A protein surface that mixes hydrocarbon with charge poses a double problem: a binder must displace water from the nonpolar parts without leaving polar groups buried and unpartnered. The target here, from a MazF family toxin-antitoxin system of Enterococcus, offers such a surface, built from strands, a helix and nearby loops. The binder is a nanobody. Its structures and the outcomes of each swap, however plausible, are computed rather than measured.

The target sequence is MIRQNDVLILYIPFNDAAGRGKMRPALFVQRTHSGVKVFRITSKYATKSAKIQKRYYKIKDWKEAGLNKPSWIDIGESASFDLENFSPKKIGTLSTNDINSLAEFIEKYTG

The starting nanobody is QLQLVESGGGLVQAGGSLRLSCTASGRTATMGWFRQGPGKEREFVASIFAPLGNTYYADSVKGRFTISRDNAKNTLYLQMNSLKSEDTAVYYCAKAKRAELFNLDLSVDDIDVWGKGTRVTVSS

Here is the predicted structure of the unmutated complex.
């Protein structure tokens, strides 16, 4: 069962016609009527604009969270996935340290 | 210390409307409204995750009450329409614990800061 602060992995097809896709990590935020709402997780921070970087929370304990490299949570936008078309899989849970730090980060975020 | 100050309570006739406000002294993310009727335990009414605007409602108020937040003013609102006598209660503004930040289905034990409450009386 997916719960608050769980880190998920989603298979997201590429927009090309080759039938390829990519596994993308996300943080579970909330159950919706037909699916889940998430914050996206990415390892690509340095190439983002300063405006975008302001909304990226750096995960401190990324190994404990089930991630294989340093990663950030984008709290500036959510994404929704319909469970009929996407099958999210739990890969970990945020550490207590990250739960508290993320909450503080979100409280201070001004967009 | 974070402080929550409610206002907007009063006497209103059944079928009427009332809007409650709650001003927070600092930044918050997950907040809600609870209420306590005469001789009852404090119960959940509605919650909001302010950064995204996600909301959740108790079944007893769905379709009649609307929670909203003005992030710039640090002010939480509860618009109450089609009021009934069973809505008579002291209404409390609440801030969720950081560990429950994404949990919108809140219970009393999930709250770390309470307001003083504002009384709403619905007369027939």
């Amino acid at each position: 069962m997916i719960r608050q602060n769980d880190v998920l992995i989603l298979y997201i097809p590429f927009n090309d016609a080759a039938g390829r896709g990519k596994m993308r990590p996300a943080l579970f935020v909330q159950r919706t009527h037909s699916g889940v709402k998430v914050f996206r997780i990415t390892s690509k921070y340095a190439t983002k604009s300063a405006k975008i970087q302001k909304r990226y929370y750096k995960i401190k304990d990324w190994k404990e969270a089930g991630l294989n490299k340093p990663s950030w949570i984008d709290i500036g936008e959510s994404a929704s996935f319909d469970l009929e078309n996407f099958s999210p899989k739990k890969i970990g849970t945020l550490s207590t340290n990250d739960i508290n730090s993320l909450a503080e980060f979100i409280e201070k975020y001004t967009g | 210390q974070l402080q929550l100050v409610e206002s907007g309570g009063g006497l209103v006739q059944a079928g009427g409307s009332l809007r409650l406000s709650c001003t927070a002294s600092g930044r918050t993310a997950t907040m809600g409204w609870f209420r306590q009727g005469p001789g009852k335990e404090r119960e959940f009414v509605a919650s909001i995750f302010a950064p995204l605007g996600n909301t959740y409602y108790a079944d007893s108020v769905k379709g009649r009450f609307t929670i909203s937040r003005d992030n710039a003013k640090n002010t939480l609102y509860l618009q109450m329409n089609s009021l009934k006598s069973e809505d008579t209660a002291v209404y409390y503004c609440a801030k969720a614990k950081r560990a429950e930040l994404f949990n919108l289905d809140l219970s009393v034990d999930d709250i770390d800061v309470w307001g003083k409450g504002t009384r709403v009386t619905v007369s027939s």

In the starting model, binder F49, P51, L52, L101 and F102 meet largely nonpolar surface around target F39 and I106. Binder N54 hydrogen-bonds to target Q30 and K37, and binder R98 forms a salt bridge with target E107. Each trial alters the nanobody and is compared with the baseline, the best design so far.

The first trial is F102D/N103P, and in a word, the prediction is worse. In the baseline, binder F102 lies among target L27, V29, F39, L102 and I106, while binder N103 makes a backbone hydrogen bond with target Q4. The variant cannot be placed reliably. Burying a carboxylate is probably costly, and proline may distort the loop, but the two effects cannot be separated.

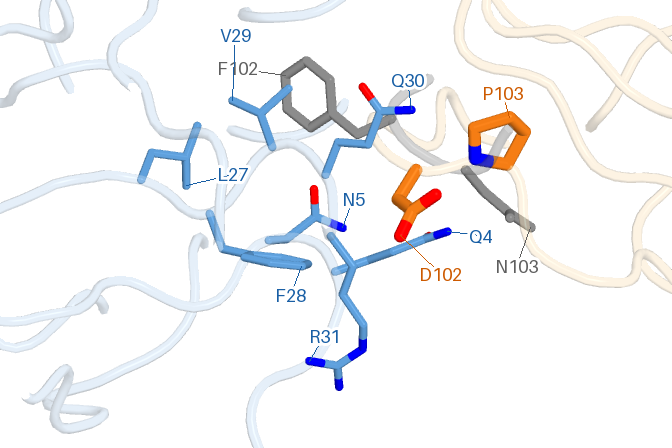
Binder F102D/N103P is shown near target Q4, L27 and V29, with old side chains gray, new ones orange and target residues blue. Only one of the repeated predictions is pictured each time, with dashes for its possible hydrogen bonds; only those that persist from model to model count as bonds in the text.

The next change is R27K/N103H, and the predicted hold on the target is looser. Binder R27 originally rests against target E107 and K108, and binder N103 bonds to target Q4. Although lysine keeps the positive charge, no dependable arrangement emerges to show which swap is responsible.

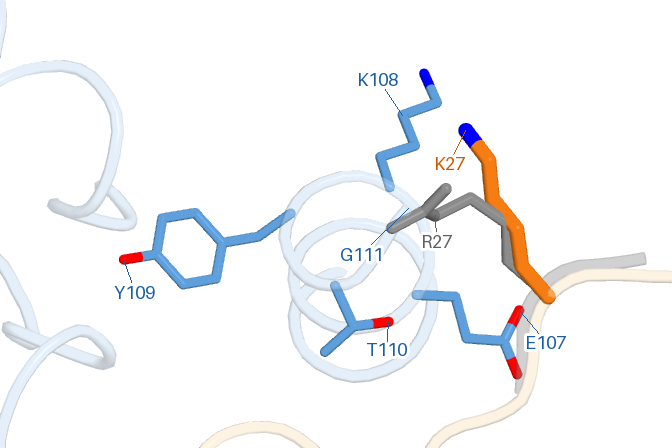
Binder R27K is shown beside target E107, K108 and Y109.

The takeaway for R98G is that predicted binding deteriorates. Binder R98 lies along target A103 and E104 and pairs with target E107. Glycine can supply neither the packing nor the charge, and it may also loosen the loop. These are likely causes, though the variant's position on the target is uncertain.

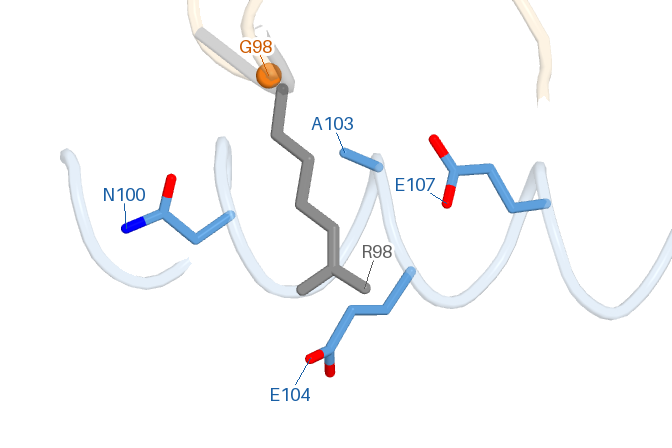
Binder R98G is shown with target A103, E104 and E107.

For N54T/N103E, the computed verdict in a word is worse. The swaps affect the hydrogen bonds from binder N54 to target Q30 and K37, and from binder N103 to target Q4. Without a trustworthy model of the new complex, this trial alone cannot apportion the loss.

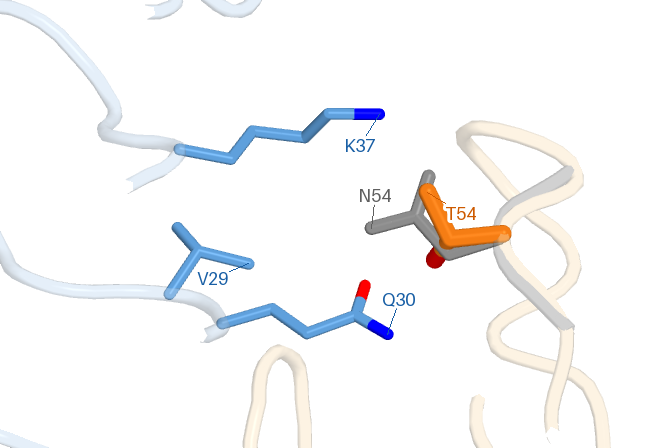
Binder N54T is laid onto the earlier design's pose, near target V29, Q30 and K37.

With N54T alone, the predicted hold is far tighter. Threonine keeps the hydrogen bond and packing with target Q30 but gives up target K37. Elsewhere, binder F49 reaches target Q30, binder E100 bonds to target Q4, and binder F102 touches target N5. The compact, branched side chain may let the whole interface settle more closely. The comparison also implicates N103E in the preceding loss. The N54T design becomes the baseline.

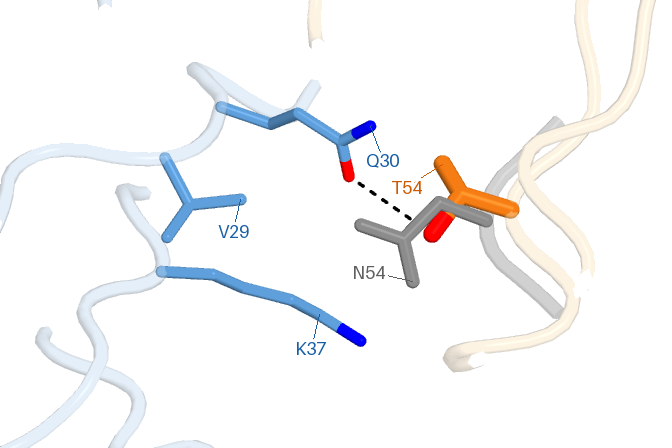
Binder N54T is shown with target V29, Q30 and K37.

The takeaway for A29T/T54S is that predicted binding holds steady. Binder T29 packs against target I106, which alanine only grazes, and binder S54 bonds to target K37 as well as Q30. Among other shifts, binder F49 loses target I106 and binder E100 loses its bond to target Q4. Gains and losses appear to cancel, and neither swap is kept.

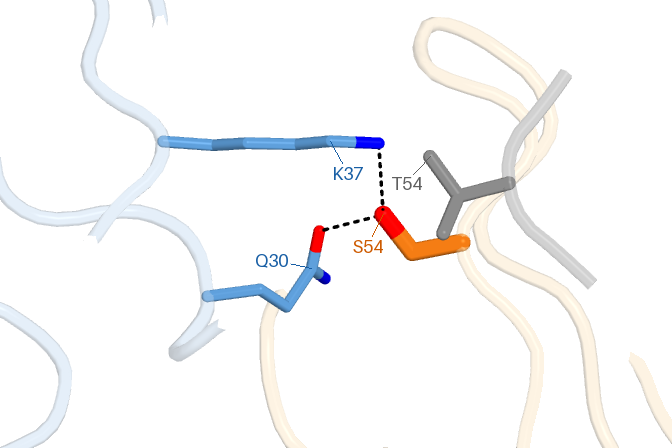
Binder T54S is shown beside target Q30 and K37.

Summed up in a word, R27Y/R98H is predicted to be worse. Binder Y27 touches target E107, K108 and G111, but lacks arginine's hydrogen bond to the backbone of target K108. Binder H98 still lies on target A103 and E104, while the salt bridge to target E107 becomes a hydrogen bond. Histidine is mostly uncharged at neutral pH, so it plausibly suits this acidic patch less well, although either swap could contribute.

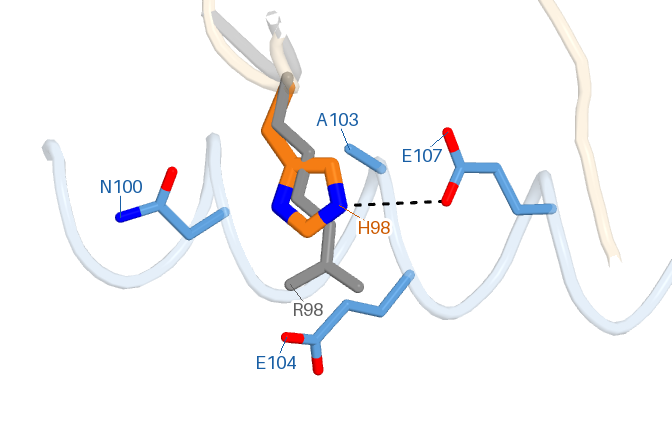
Binder R98H is shown with target A103, E104 and E107.

The next change is P51F/N103K, and the predicted hold is tighter. Where binder P51 touches only target I106, phenylalanine spans target F39, I75, I106 and Y109. Binder K103 gives up the backbone bond to target Q4 and scarcely meets it, while binder T54 shifts its packing from target Q30 to K37. An aromatic ring covering nonpolar surface is the more evident explanation, though the pairing leaves the credit unresolved. Both swaps join N54T in the baseline.

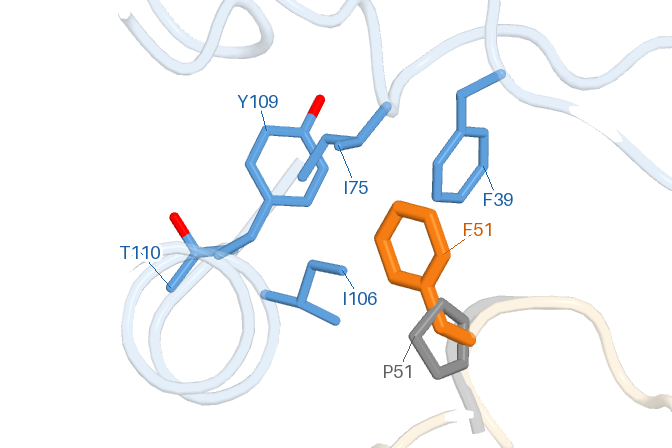
Binder P51F is shown among target F39, I75, I106 and Y109.

The takeaway for R98E/L104K is that predicted binding deteriorates sharply. In this baseline, binder R98 forms salt bridges with both target E104 and E107, and binder L104 rests on target Q30. The variant finds no convincing placement. Glutamate facing glutamates would be expected to repel, and the new lysine may add a cost of its own.

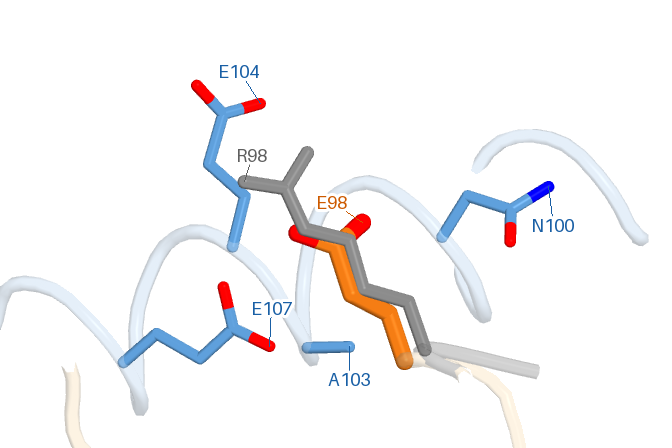
Binder R98E is laid onto the earlier design's pose, near target A103, E104 and E107.

For A99G/E100G, the one-word prediction is neutral. Binder A99 only brushes target I99 and N100, whereas glycine makes a backbone hydrogen bond with the latter. Binder G100 loses glutamate's bond to target Q4, and binder L101 exchanges packing on target I106 for a backbone bond with target N5. The main chain seems to compensate for the missing side chains. The baseline stays as it is.

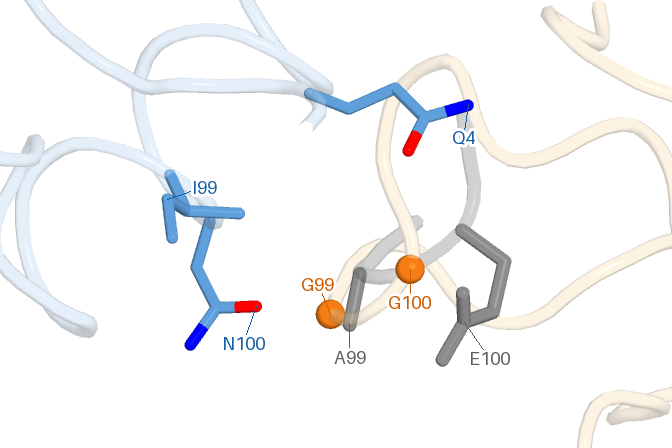
Binder A99G/E100G is shown with target Q4, I99 and N100.

With L52H, the predicted hold is far looser. Histidine touches target F39 and S78 just as leucine does, so the local contacts do not explain the drop. Farther away, binder F49, T54 and R98 lose packing with target I106, K37 and E107, respectively. A flat, polar ring may be harder to bury here and may unsettle its neighbors.

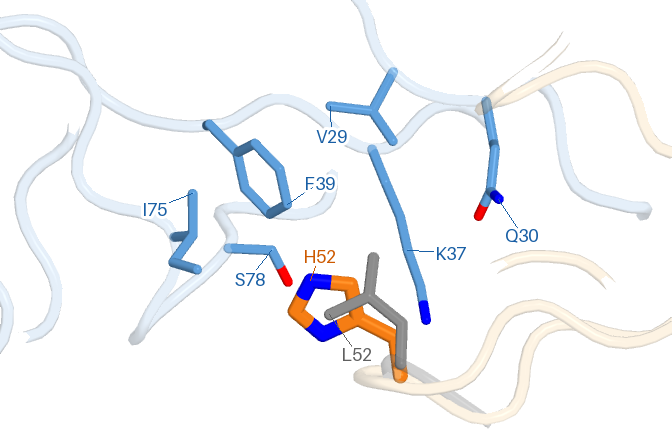
Binder L52H is shown near target K37, F39 and S78.

The takeaway for F51D is that predicted binding deteriorates greatly. The ring's packing against target F39, I75, I106 and Y109 gives way to glancing contact with target I75, I106 and T110. Binder F102 also loses a backbone bond with target Q30. This single swap shows that the position matters in the model, probably because aspartate is too short to cover the patch and too strongly hydrated to favor it.

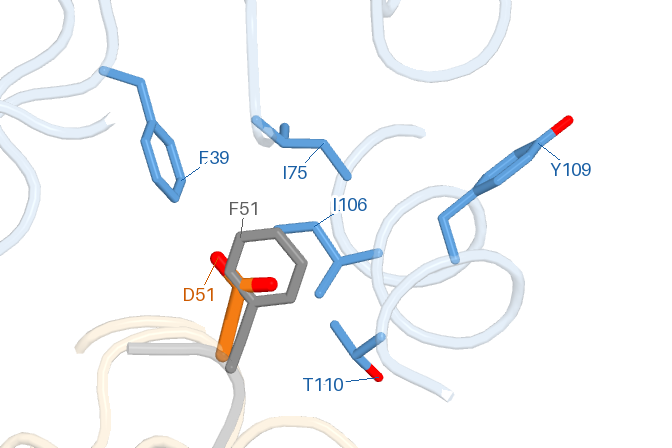
Binder F51D is shown among target F39, I75, I106 and Y109.

In brief, F51P/K103D is predicted to be far worse. Restoring proline removes the ring that reaches target F39, I75 and Y109, while aspartate replaces a lysine that hardly meets target Q4. The resulting complex is ill defined. Since proline is tolerated in the earlier N54T baseline, the acid at binder position 103 probably adds to the damage, echoing N103E.

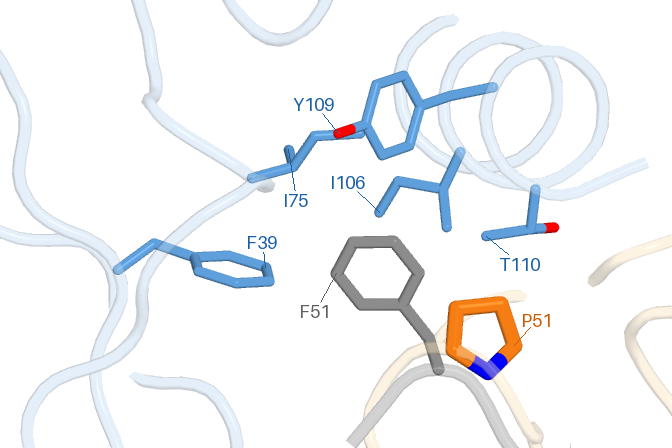
Binder F51P is shown with target F39, I75, I106 and Y109.

The next change is A99Y, and the predicted hold is looser. Tyrosine packs against target T96 and I99, where alanine makes little contact, and binder Y57 gains a backbone bond with target H33. However, binder F49 loses target I106 and binder R98 loses packing on target E107. Bulk at the rim may be gaining contact at the expense of the central fit.

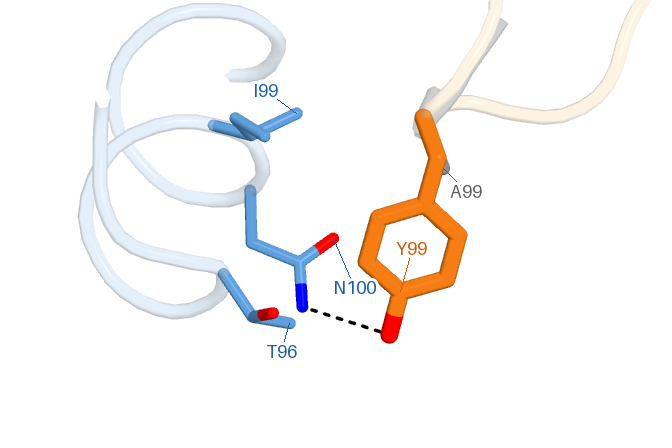
Binder A99Y is shown beside target T96, I99 and N100.

The takeaway for R27S/F49I is that predicted binding deteriorates steeply. In the baseline, binder R27 lies against target E107 and K108, and binder F49 against target Q30 and I106. Both replacements are smaller and may fall short of these partners, but the variant's placement is too doubtful to tell.

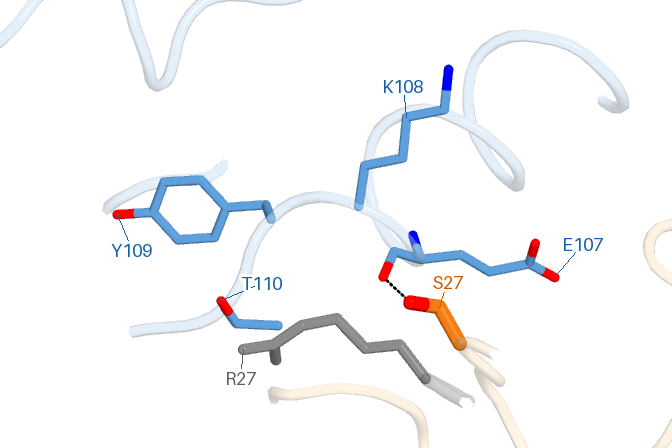
Binder R27S is shown near target E107, K108 and Y109.

Put briefly, the prediction for R98G/L101E is far worse. Glycine removes the side chain that pairs with target E104 and E107, and glutamate introduces charge where binder L101 covers target A103 and I106. No reliable complex results. R98G is unfavorable alone in the starting design, so the share due to L101E remains unknown.

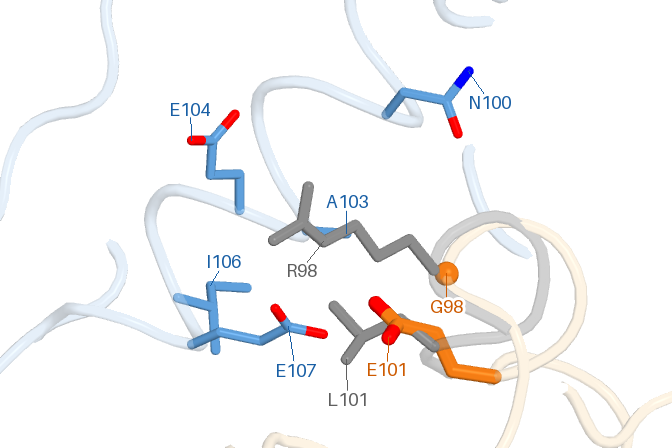
Binder R98G/L101E is laid onto the earlier design's pose, near target A103, E104, I106 and E107.

The best design overall carries P51F/N54T/N103K. It is predicted to bind far better than the start, with moderate confidence in the modelled interface.

Its sequence is QLQLVESGGGLVQAGGSLRLSCTASGRTATMGWFRQGPGKEREFVASIFAFLGTTYYADSVKGRFTISRDNAKNTLYLQMNSLKSEDTAVYYCAKAKRAELFKLDLSVDDIDVWGKGTRVTVSS

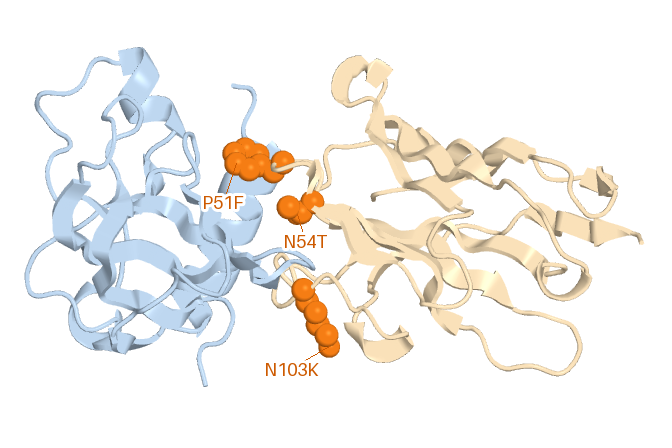
The whole final complex is shown with the target pale blue, the binder pale orange and the side chains of P51F/N54T/N103K as orange spheres.

For this target, the predictions favor a nonpolar center with well-matched polar edges. Binder F49, F51, L52, L101 and F102 cover the surface around target F39 and I106, with an aromatic ring preferred at binder position 51 and leucine over histidine at 52. At the edges, they favor a small hydroxyl side chain at binder position 54 to bond with target Q30, and arginine at binder position 98 to pair with target E104 and E107. Binder R27 seems worth keeping, although it is replaced only in paired swaps. The predictions disfavor charged or polar groups in the center, loss of the positive charge at binder position 98, a bulky ring at 99 and an acid at 103.